# Editing a nanobody against a Micromonospora nucleotidyl transferase domain protein

The target is the polymerase nucleotidyl transferase domain-containing protein from Micromonospora sp. TSRI0369.

Target sequence: MTISGMKRQRAALLVEQFLERLDQLQDEWPLRLVTEVCVFGSFARGAPEPADVDLDIEFDGTDWQFASERAQALSAGRDPHGDLRRPLVGRTRGCQLVYNMRARADFDLTLL

Starting nanobody, numbered sequentially along the chain: EVQLVESGGGLVQAGGSLRLSCVASGIGANLDSMAWYRQPPGNERDWVATILPRVTVYADSVKGRFTVSRDNAKNTLYLQMNSLEPEDTATYYCWDRRKNIWGQGTLVTVSS

Predicted structure:
Amino acid sequence: MTISGMKRQRAALLVEQFLERLDQLQDEWPLRLVTEVCVFGSFARGAPEPADVDLDIEFDGTDWQFASERAQALSAGRDPHGDLRRPLVGRTRGCQLVYNMRARADFDLTLL
Amino acid sequence: EVQLVESGGGLVQAGGSLRLSCVASGIGANLDSMAWYRQPPGNERDWVATILPRVTVYADSVKGRFTVSRDNAKNTLYLQMNSLEPEDTATYYCWDRRKNIWGQGTLVTVSS
Repeated sequence: MTISGMKRQRAALLVEQFLERLDQLQDEWPLRLVTEVCVFGSFARGAPEPADVDLDIEFDGTDWQFASERAQALSAGRDPHGDLRRPLVGRTRGCQLVYNMRARADFDLTLL
Repeated sequence: EVQLVESGGGLVQAGGSLRLSCVASGIGANLDSMAWYRQPPGNERDWVATILPRVTVYADSVKGRFTVSRDNAKNTLYLQMNSLEPEDTATYYCWDRRKNIWGQGTLVTVSS
């Protein structure tokens, strides 16, 4: 059985569902920390059957409450970004979330 | 009722820049949750970017080249397009996500 991607129409629906959740919750912690999102990968490049919807969540990681919750999650062996992931995608399959990918790249370039 | 009118499209050479405008009018018009879509000739409409009250979301194919902004005093949404490529040729639409209202579109043609 060859594992293929999803239809582009379904991928577009996943993006819209993500945006609706973000729109509804963006004034509440922790989603109020999110400053930008970039959709990348095969869907963003126009693939007719993307494997996943890839999302880079740029957020303010310097928030004291988030840093505390992240440390507690790591100590307990839990996802350090779970507080962001759960409200954004819930139990929906097909979304790959990465965090602060652009900010980390910019930071590395500045240090070099 | 709310109406959206796009403008600023035209013919531009590859590598050039263009700024599109989307003016919202009518009772209840606002720019809190807006999107840009584009439809290349002979193809389906494709998502470009979404702007929410606190967050902007871009398709990676336009990230760094396109910028969405708004001027609430003028009820105008902008799409600044830099480093244009022939693949950016399309009719560009603005969309009020919350009201499900589309503009009529403005054509952008990027020549080699």

Every structure and every change in binding described here comes from computation, and none has been checked by measurement.

## CDR3 and CDR2 along the target's helix

The binder's Arg98, in CDR3, forms a salt bridge with the target's Asp23. Is R98Q predicted to make the binder stick better? No, predicted binding is worse, and the variant has no reliable pose. Losing the charge pair may be more than this starting interface can absorb, so the starting sequence remains the working design.

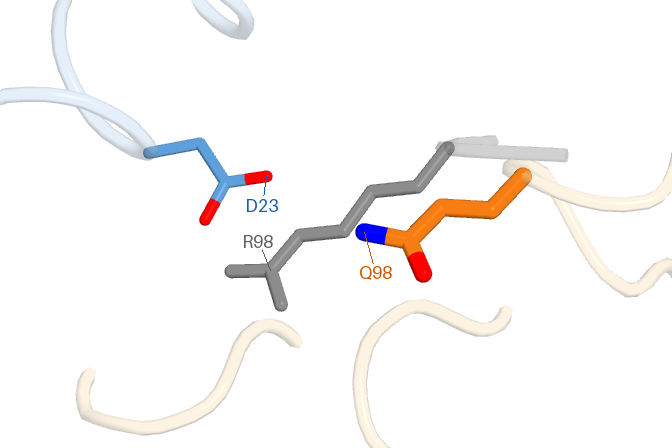
R98Q beside the target's Asp23, with the old side chain in gray, the new one in orange and target residues in blue. Throughout, dashed lines are the polar contacts of just the one model drawn; the text counts only contacts that most of the models share.

Leu52 in the binder's CDR2 rests against the target's Leu22 and Asp23. Does L52K weaken or strengthen the modelled association? It weakens it, leaving no dependable binding mode. Although an aspartate is close by, lysine is probably a poor substitute for a nonpolar side chain against Leu22.

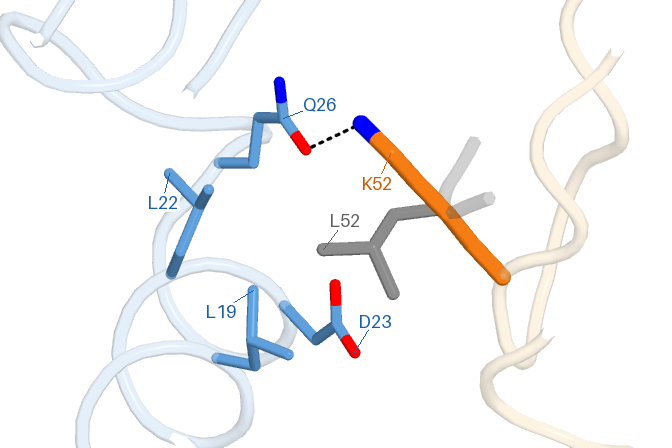
L52K with the target's Leu19, Leu22, Asp23 and Gln26.

The binder's Val57 touches the target's Leu19 and Val37. Imagine a version differing only by V57I: how would its predicted affinity compare? It would be lower, with no convincing placement on the target. Isoleucine is just one carbon larger, which suggests there is little spare room here.

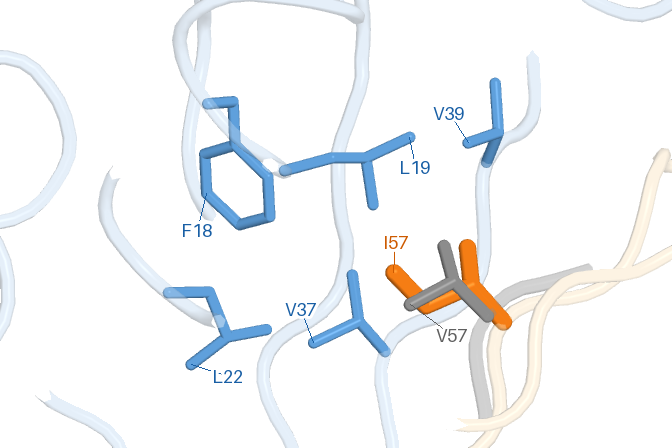
V57I with the target's Phe18, Leu19, Leu22, Val37 and Val39.

Consider again the binder's Arg98 and its salt bridge to the target's Asp23. Does R98K improve computed binding? No, it stays roughly where it was. Lysine pairs with Asp23 and also reaches the target's Glu20. Either positive side chain seems to suit this acidic stretch, and the working design keeps arginine.

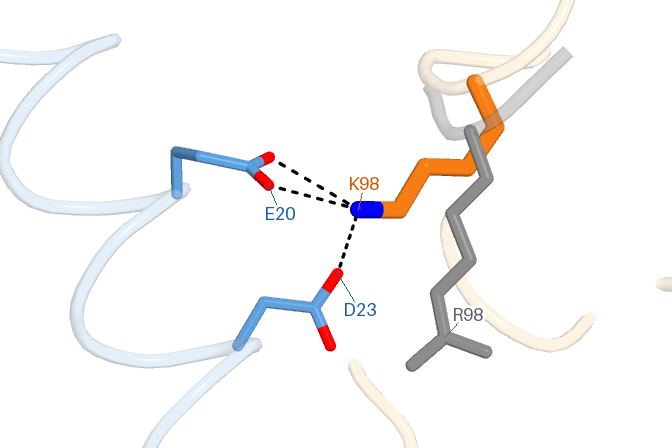
R98K near the target's Glu20 and Asp23.

## The CDR2 strand and nearby loops

The binder's Val55 nestles among the target's Leu22, Val34, Thr35 and Glu36. Is V55P expected to weaken or strengthen the association? It is expected to weaken it, and no clear pose emerges. Proline restricts the backbone and changes the side chain's shape, perhaps spoiling a close fit just where CDR2 begins to pair with the target's strand.

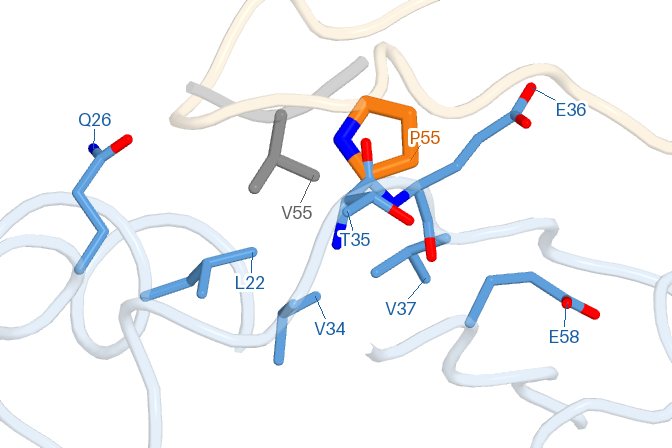
V55P laid onto the earlier design's pose, with target residues including Leu22, Val34, Thr35 and Glu36.

Asn30 in the binder's CDR1 has no lasting contact with the target. How would predicted affinity compare after N30S? It would be roughly unchanged. Serine makes no lasting contact either, so this position probably contributes little, and the edit is not kept.

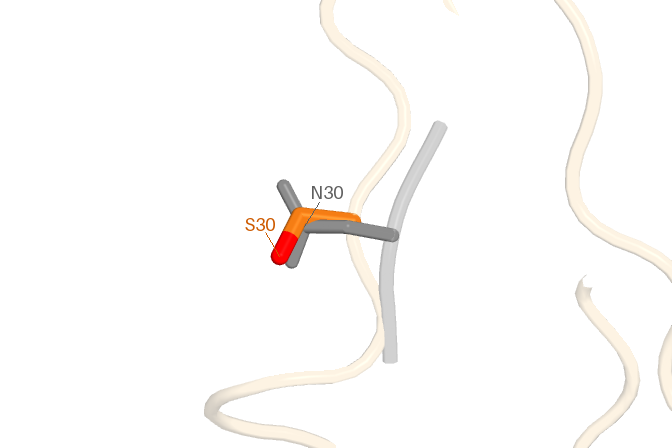
N30S, with no target residue near enough to be drawn.

The binder's Thr56 hydrogen-bonds, backbone to backbone, with the target's Val37. Does T56F make the binder stick better in the model? Yes, predicted binding improves, and T56F enters the working design. Phe56 keeps the link to Val37 and extends the backbone pairing to the target's Thr35. The ring has no steady target contact of its own, so it may help indirectly by settling the strand.

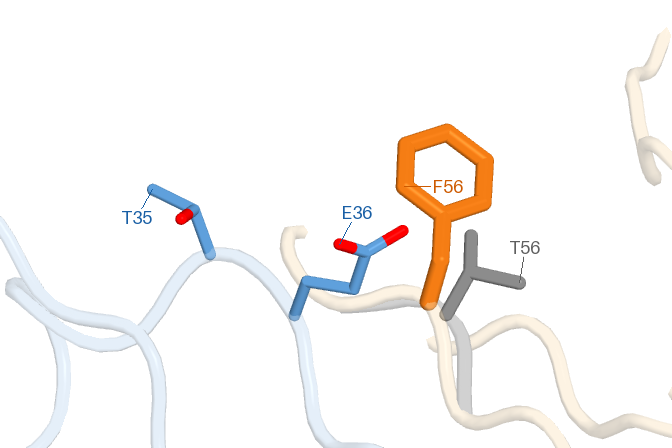
T56F beside the target's Thr35 and Glu36.

The binder's Pro53 leans on the target's Gln26. Does P53R weaken or strengthen the computed association? It strengthens it, and the working design now carries both T56F and P53R. Arg53 still lies against Gln26, adds a backbone hydrogen bond to it, and forms a salt bridge with the target's Asp27. Arginine offers both a positive charge and the backbone NH that proline lacks, and either could explain the gain.

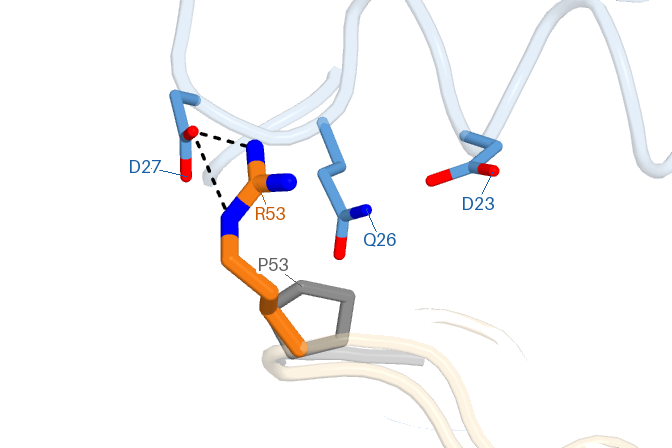
P53R with the target's Asp23, Gln26 and Asp27.

## Around Asp23 and the neighboring strand

In this working design, the binder's Arg98 still pairs with the target's Asp23. Imagine making R98Q now: how would predicted affinity compare? It would be comparable, and the edit is not adopted. Gln98 holds Asp23 through a neutral hydrogen bond. The same edit hurt the starting design, so the changes in CDR2 may have made this salt bridge less necessary.

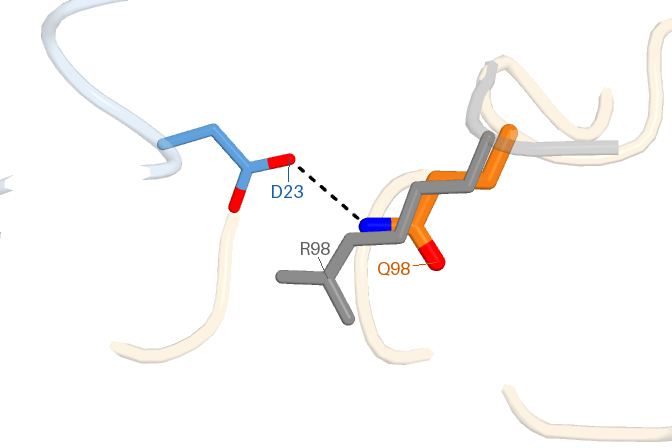
R98Q next to the target's Asp23.

The binder's Val55 sits against the target's Leu22, Val34, Thr35 and Glu36. Does V55L improve predicted binding? No, it makes it much worse. Leucine touches the same residues except Glu36, while the backbone bonds from the binder's Arg53 to Gln26 and from its Phe56 to Thr35 disappear. The longer side chain probably displaces its neighbors. Together with the proline result, this points to a site that fits valine closely.

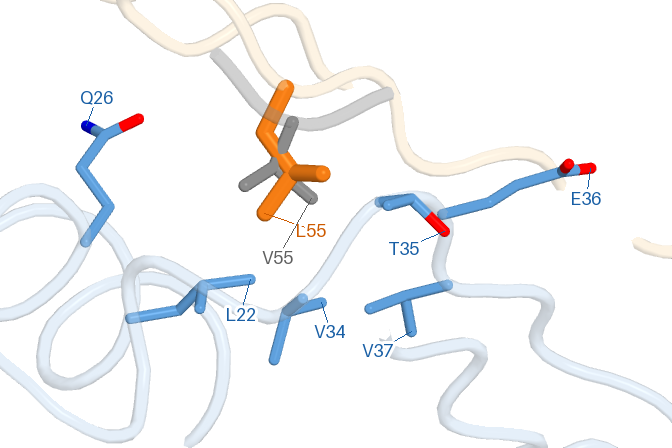
V55L among the target's Leu22, Gln26 and Val34 through Val37.

The binder's Leu52 continues to contact the target's Leu22 and Asp23. Does L52R weaken or strengthen the modelled association? It weakens it sharply, and no trustworthy pose is found. As with lysine, a long, charged side chain seems ill suited to a spot bordered by Leu22.

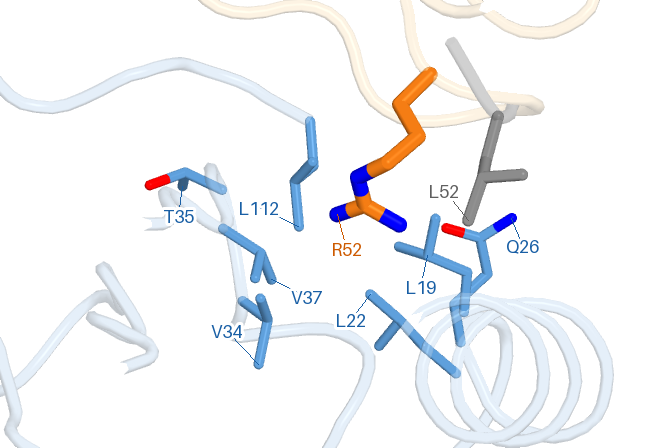
L52R with target residues including Leu19, Leu22, Gln26 and Val34.

Suppose the binder's Leu52, lying against the target's Leu22 and Asp23, is changed by L52T instead. Where would predicted affinity fall relative to the working design? It would be far lower. Threonine hydrogen-bonds to the target's Gln26 but gives up the packing against Leu22 and Asp23. The polar bond apparently cannot make up for the lost fit.

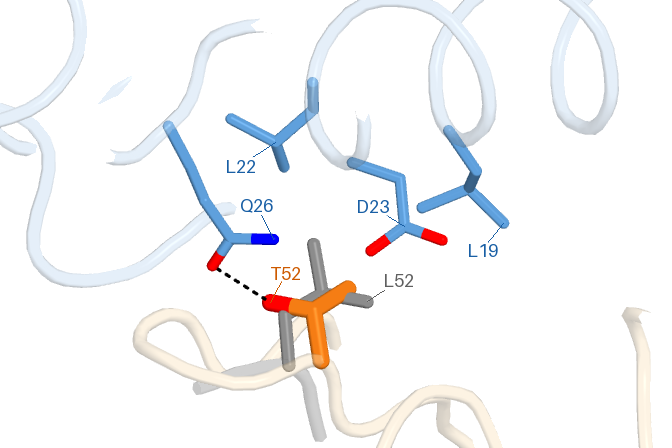
L52T with the target's Leu19, Leu22, Asp23 and Gln26.

The binder's Tyr58 lies against the target's Glu36 and pairs through its backbone with Val37 and Val39. Is Y58R predicted to help the binder stick? No, binding is expected to stay about level, so tyrosine remains. Arg58 preserves the backbone pairing and forms a salt bridge with Glu36, but comes close to the target's positively charged Arg102. Meanwhile the binder's Lys63 loses its own bridge to Glu36, so one charge pair may simply be replacing another.

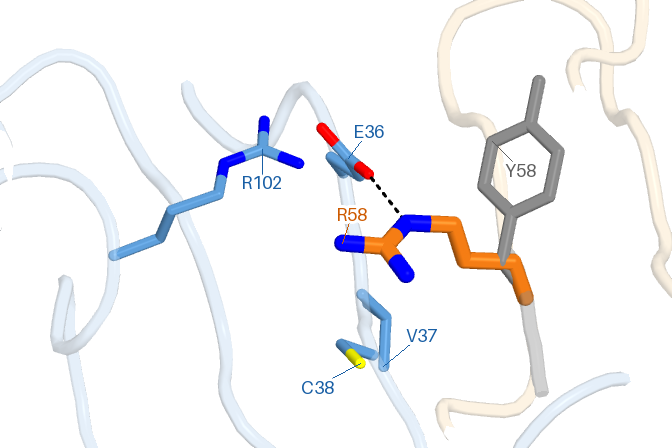
Y58R with the target's Glu36, Val37, Cys38 and Arg102.

## The target's acidic patches

Arg97 in the binder's CDR3 forms salt bridges with the target's Glu16, Glu20 and Asp23, and also touches Leu19. Does R97Y weaken or strengthen the predicted association? It weakens it greatly, and the variant lacks a reliable pose. These acidic residues line one face of a helix, and a neutral, rigid ring presumably cannot serve them as a flexible, positive side chain does.

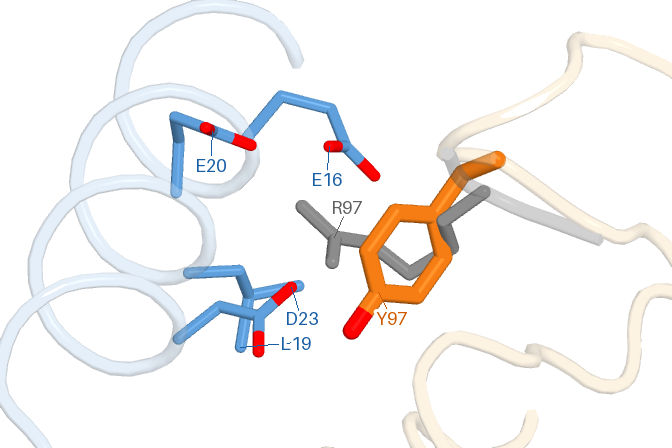
R97Y laid onto the earlier design's pose, with the target's Glu16, Leu19, Glu20 and Asp23.

Ser33 in the binder's CDR1 hydrogen-bonds to the target's Asp23. Picture a version differing only by S33D: how would its computed affinity compare? It would be much lower. Asp33 makes no stable target contact, and CDR2 contacts shift, with the binder's Thr50 leaving the target's Leu19 and its Val55 leaving Thr35. Repulsion between the aspartates is the likely cause.

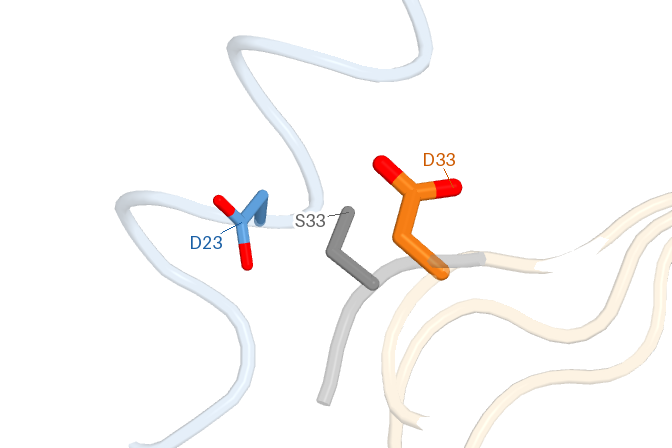
S33D near the target's Asp23.

The binder's Arg54 forms a salt bridge with the target's Asp27, lies against Arg32, and hydrogen-bonds to the backbones of Gln26 and Arg32. Its own backbone also bonds to Gln26. Does R54L improve modelled binding? No, predicted binding is far worse. Leucine keeps that backbone bond and rests on Gln26, but the side chain's polar links are gone, as is the more distant bridge from the binder's Lys63 to the target's Glu36. Arginine's charged tip probably helps anchor this loop, even with Arg53 next door.

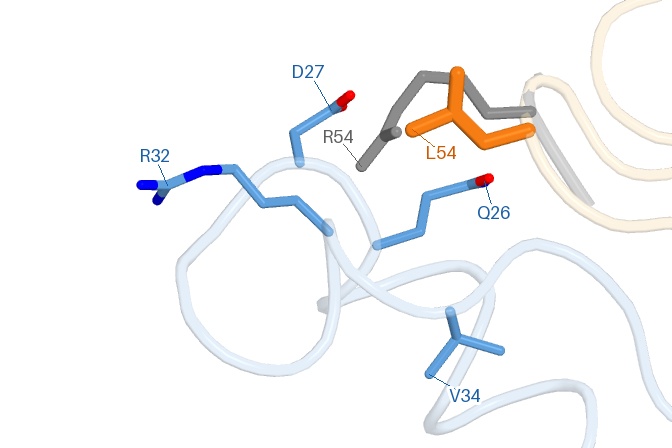
R54L with the target's Gln26, Asp27, Arg32 and Val34.

## Packing between helix and strand

The binder's Val57 still contacts the target's Leu19 and Val37. Does V57A weaken or strengthen the predicted association? It strengthens it, and V57A joins T56F and P53R in the working design. Alanine touches only Val37, but the binder's framework gains contacts: Trp47 now meets the target's Val15 and Leu19, and Tyr37 hydrogen-bonds to the target's Glu16. A smaller residue may let the framework settle closer to the helix, which also fits the loss seen with isoleucine.

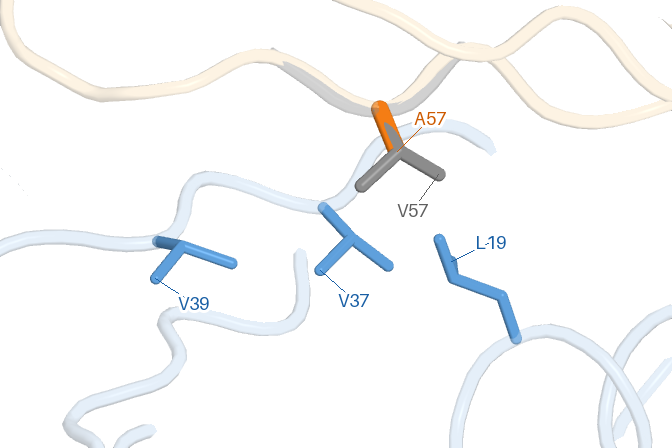
V57A with the target's Leu19, Val37 and Val39.

The binder's Leu52 remains against the target's Leu22 and Asp23. Imagine adding L52V: how would predicted affinity compare? It would be far lower. Valine touches Asp23 and makes a backbone bond to the target's Gln26, but no longer reaches Leu22. The binder's Trp47 also loses the target's Val15 and Leu19, and its Arg97 loses Glu20. Since lysine, arginine and threonine fare poorly too, the site seems to need both leucine's nonpolar character and its reach.

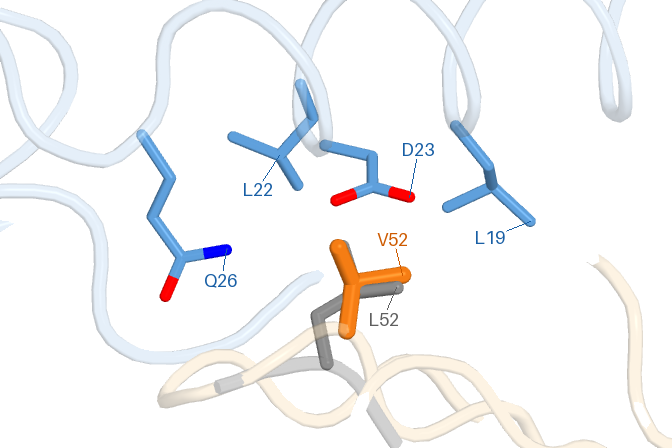
L52V with the target's Leu19, Leu22, Asp23 and Gln26.

The binder's Tyr58 touches the target's Glu36 and shares backbone hydrogen bonds with Val37 and Val39. Is Y58F predicted to make the binder stick better? No, computed binding hardly moves, and the edit is left out. Phenylalanine keeps the backbone pairing and rests on the target's Cys38 rather than Glu36. With arginine also tolerated, the backbone seems to matter more here than the side chain.

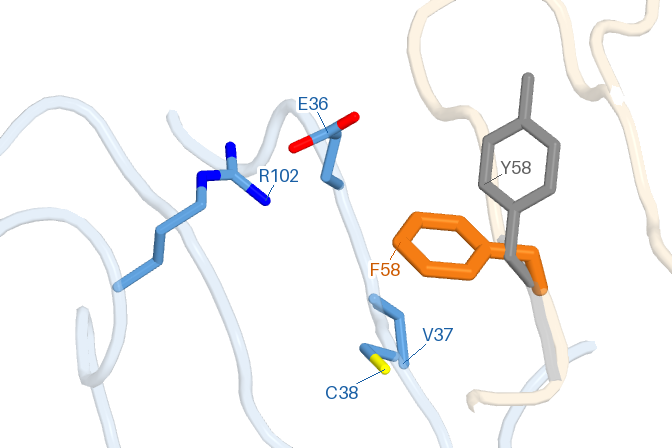
Y58F with the target's Glu36, Val37, Cys38 and Arg102.

## What this target wants from a binder

The best design overall carries P53R, T56F and V57A. It is predicted to bind far better than the starting nanobody, and its interface is modelled with confidence.

Final sequence: EVQLVESGGGLVQAGGSLRLSCVASGIGANLDSMAWYRQPPGNERDWVATILRRVFAYADSVKGRFTVSRDNAKNTLYLQMNSLEPEDTATYYCWDRRKNIWGQGTLVTVSS

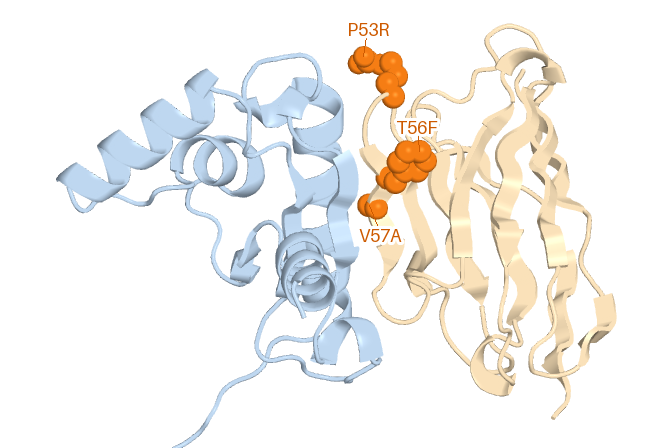
The whole final complex, with the target in pale blue, the binder in pale orange and the side chains that differ from the start as orange spheres.

The predictions favor a CDR2 that runs alongside the target's strand, with binder positions 56, 58 and 60 pairing through their backbones with Thr35, Val37 and Val39. Phenylalanine is preferred to threonine at 56, while 58 accepts tyrosine, phenylalanine or arginine.

Between that strand and the helix, they favor nonpolar side chains of closely matched size: leucine at binder position 52 and valine at 55, both against the target's Leu22, and a small alanine at 57, which appears to let the binder's Trp47 reach the target's Val15 and Leu19.

Against the acidic patches, they favor arginine at binder position 97 for the target's Glu16, Glu20 and Asp23, and at 53 and 54 for Asp27. Serine at 33 suits the target's Asp23. Position 98 is more forgiving, accepting lysine in the starting design and glutamine once T56F and P53R are present.

The changes to avoid, according to the predictions, are a negative charge facing the target's Asp23, loss of the binder's Arg54 or Arg97, a charged or shorter residue at 52, proline at 55, and extra bulk at 55 or 57.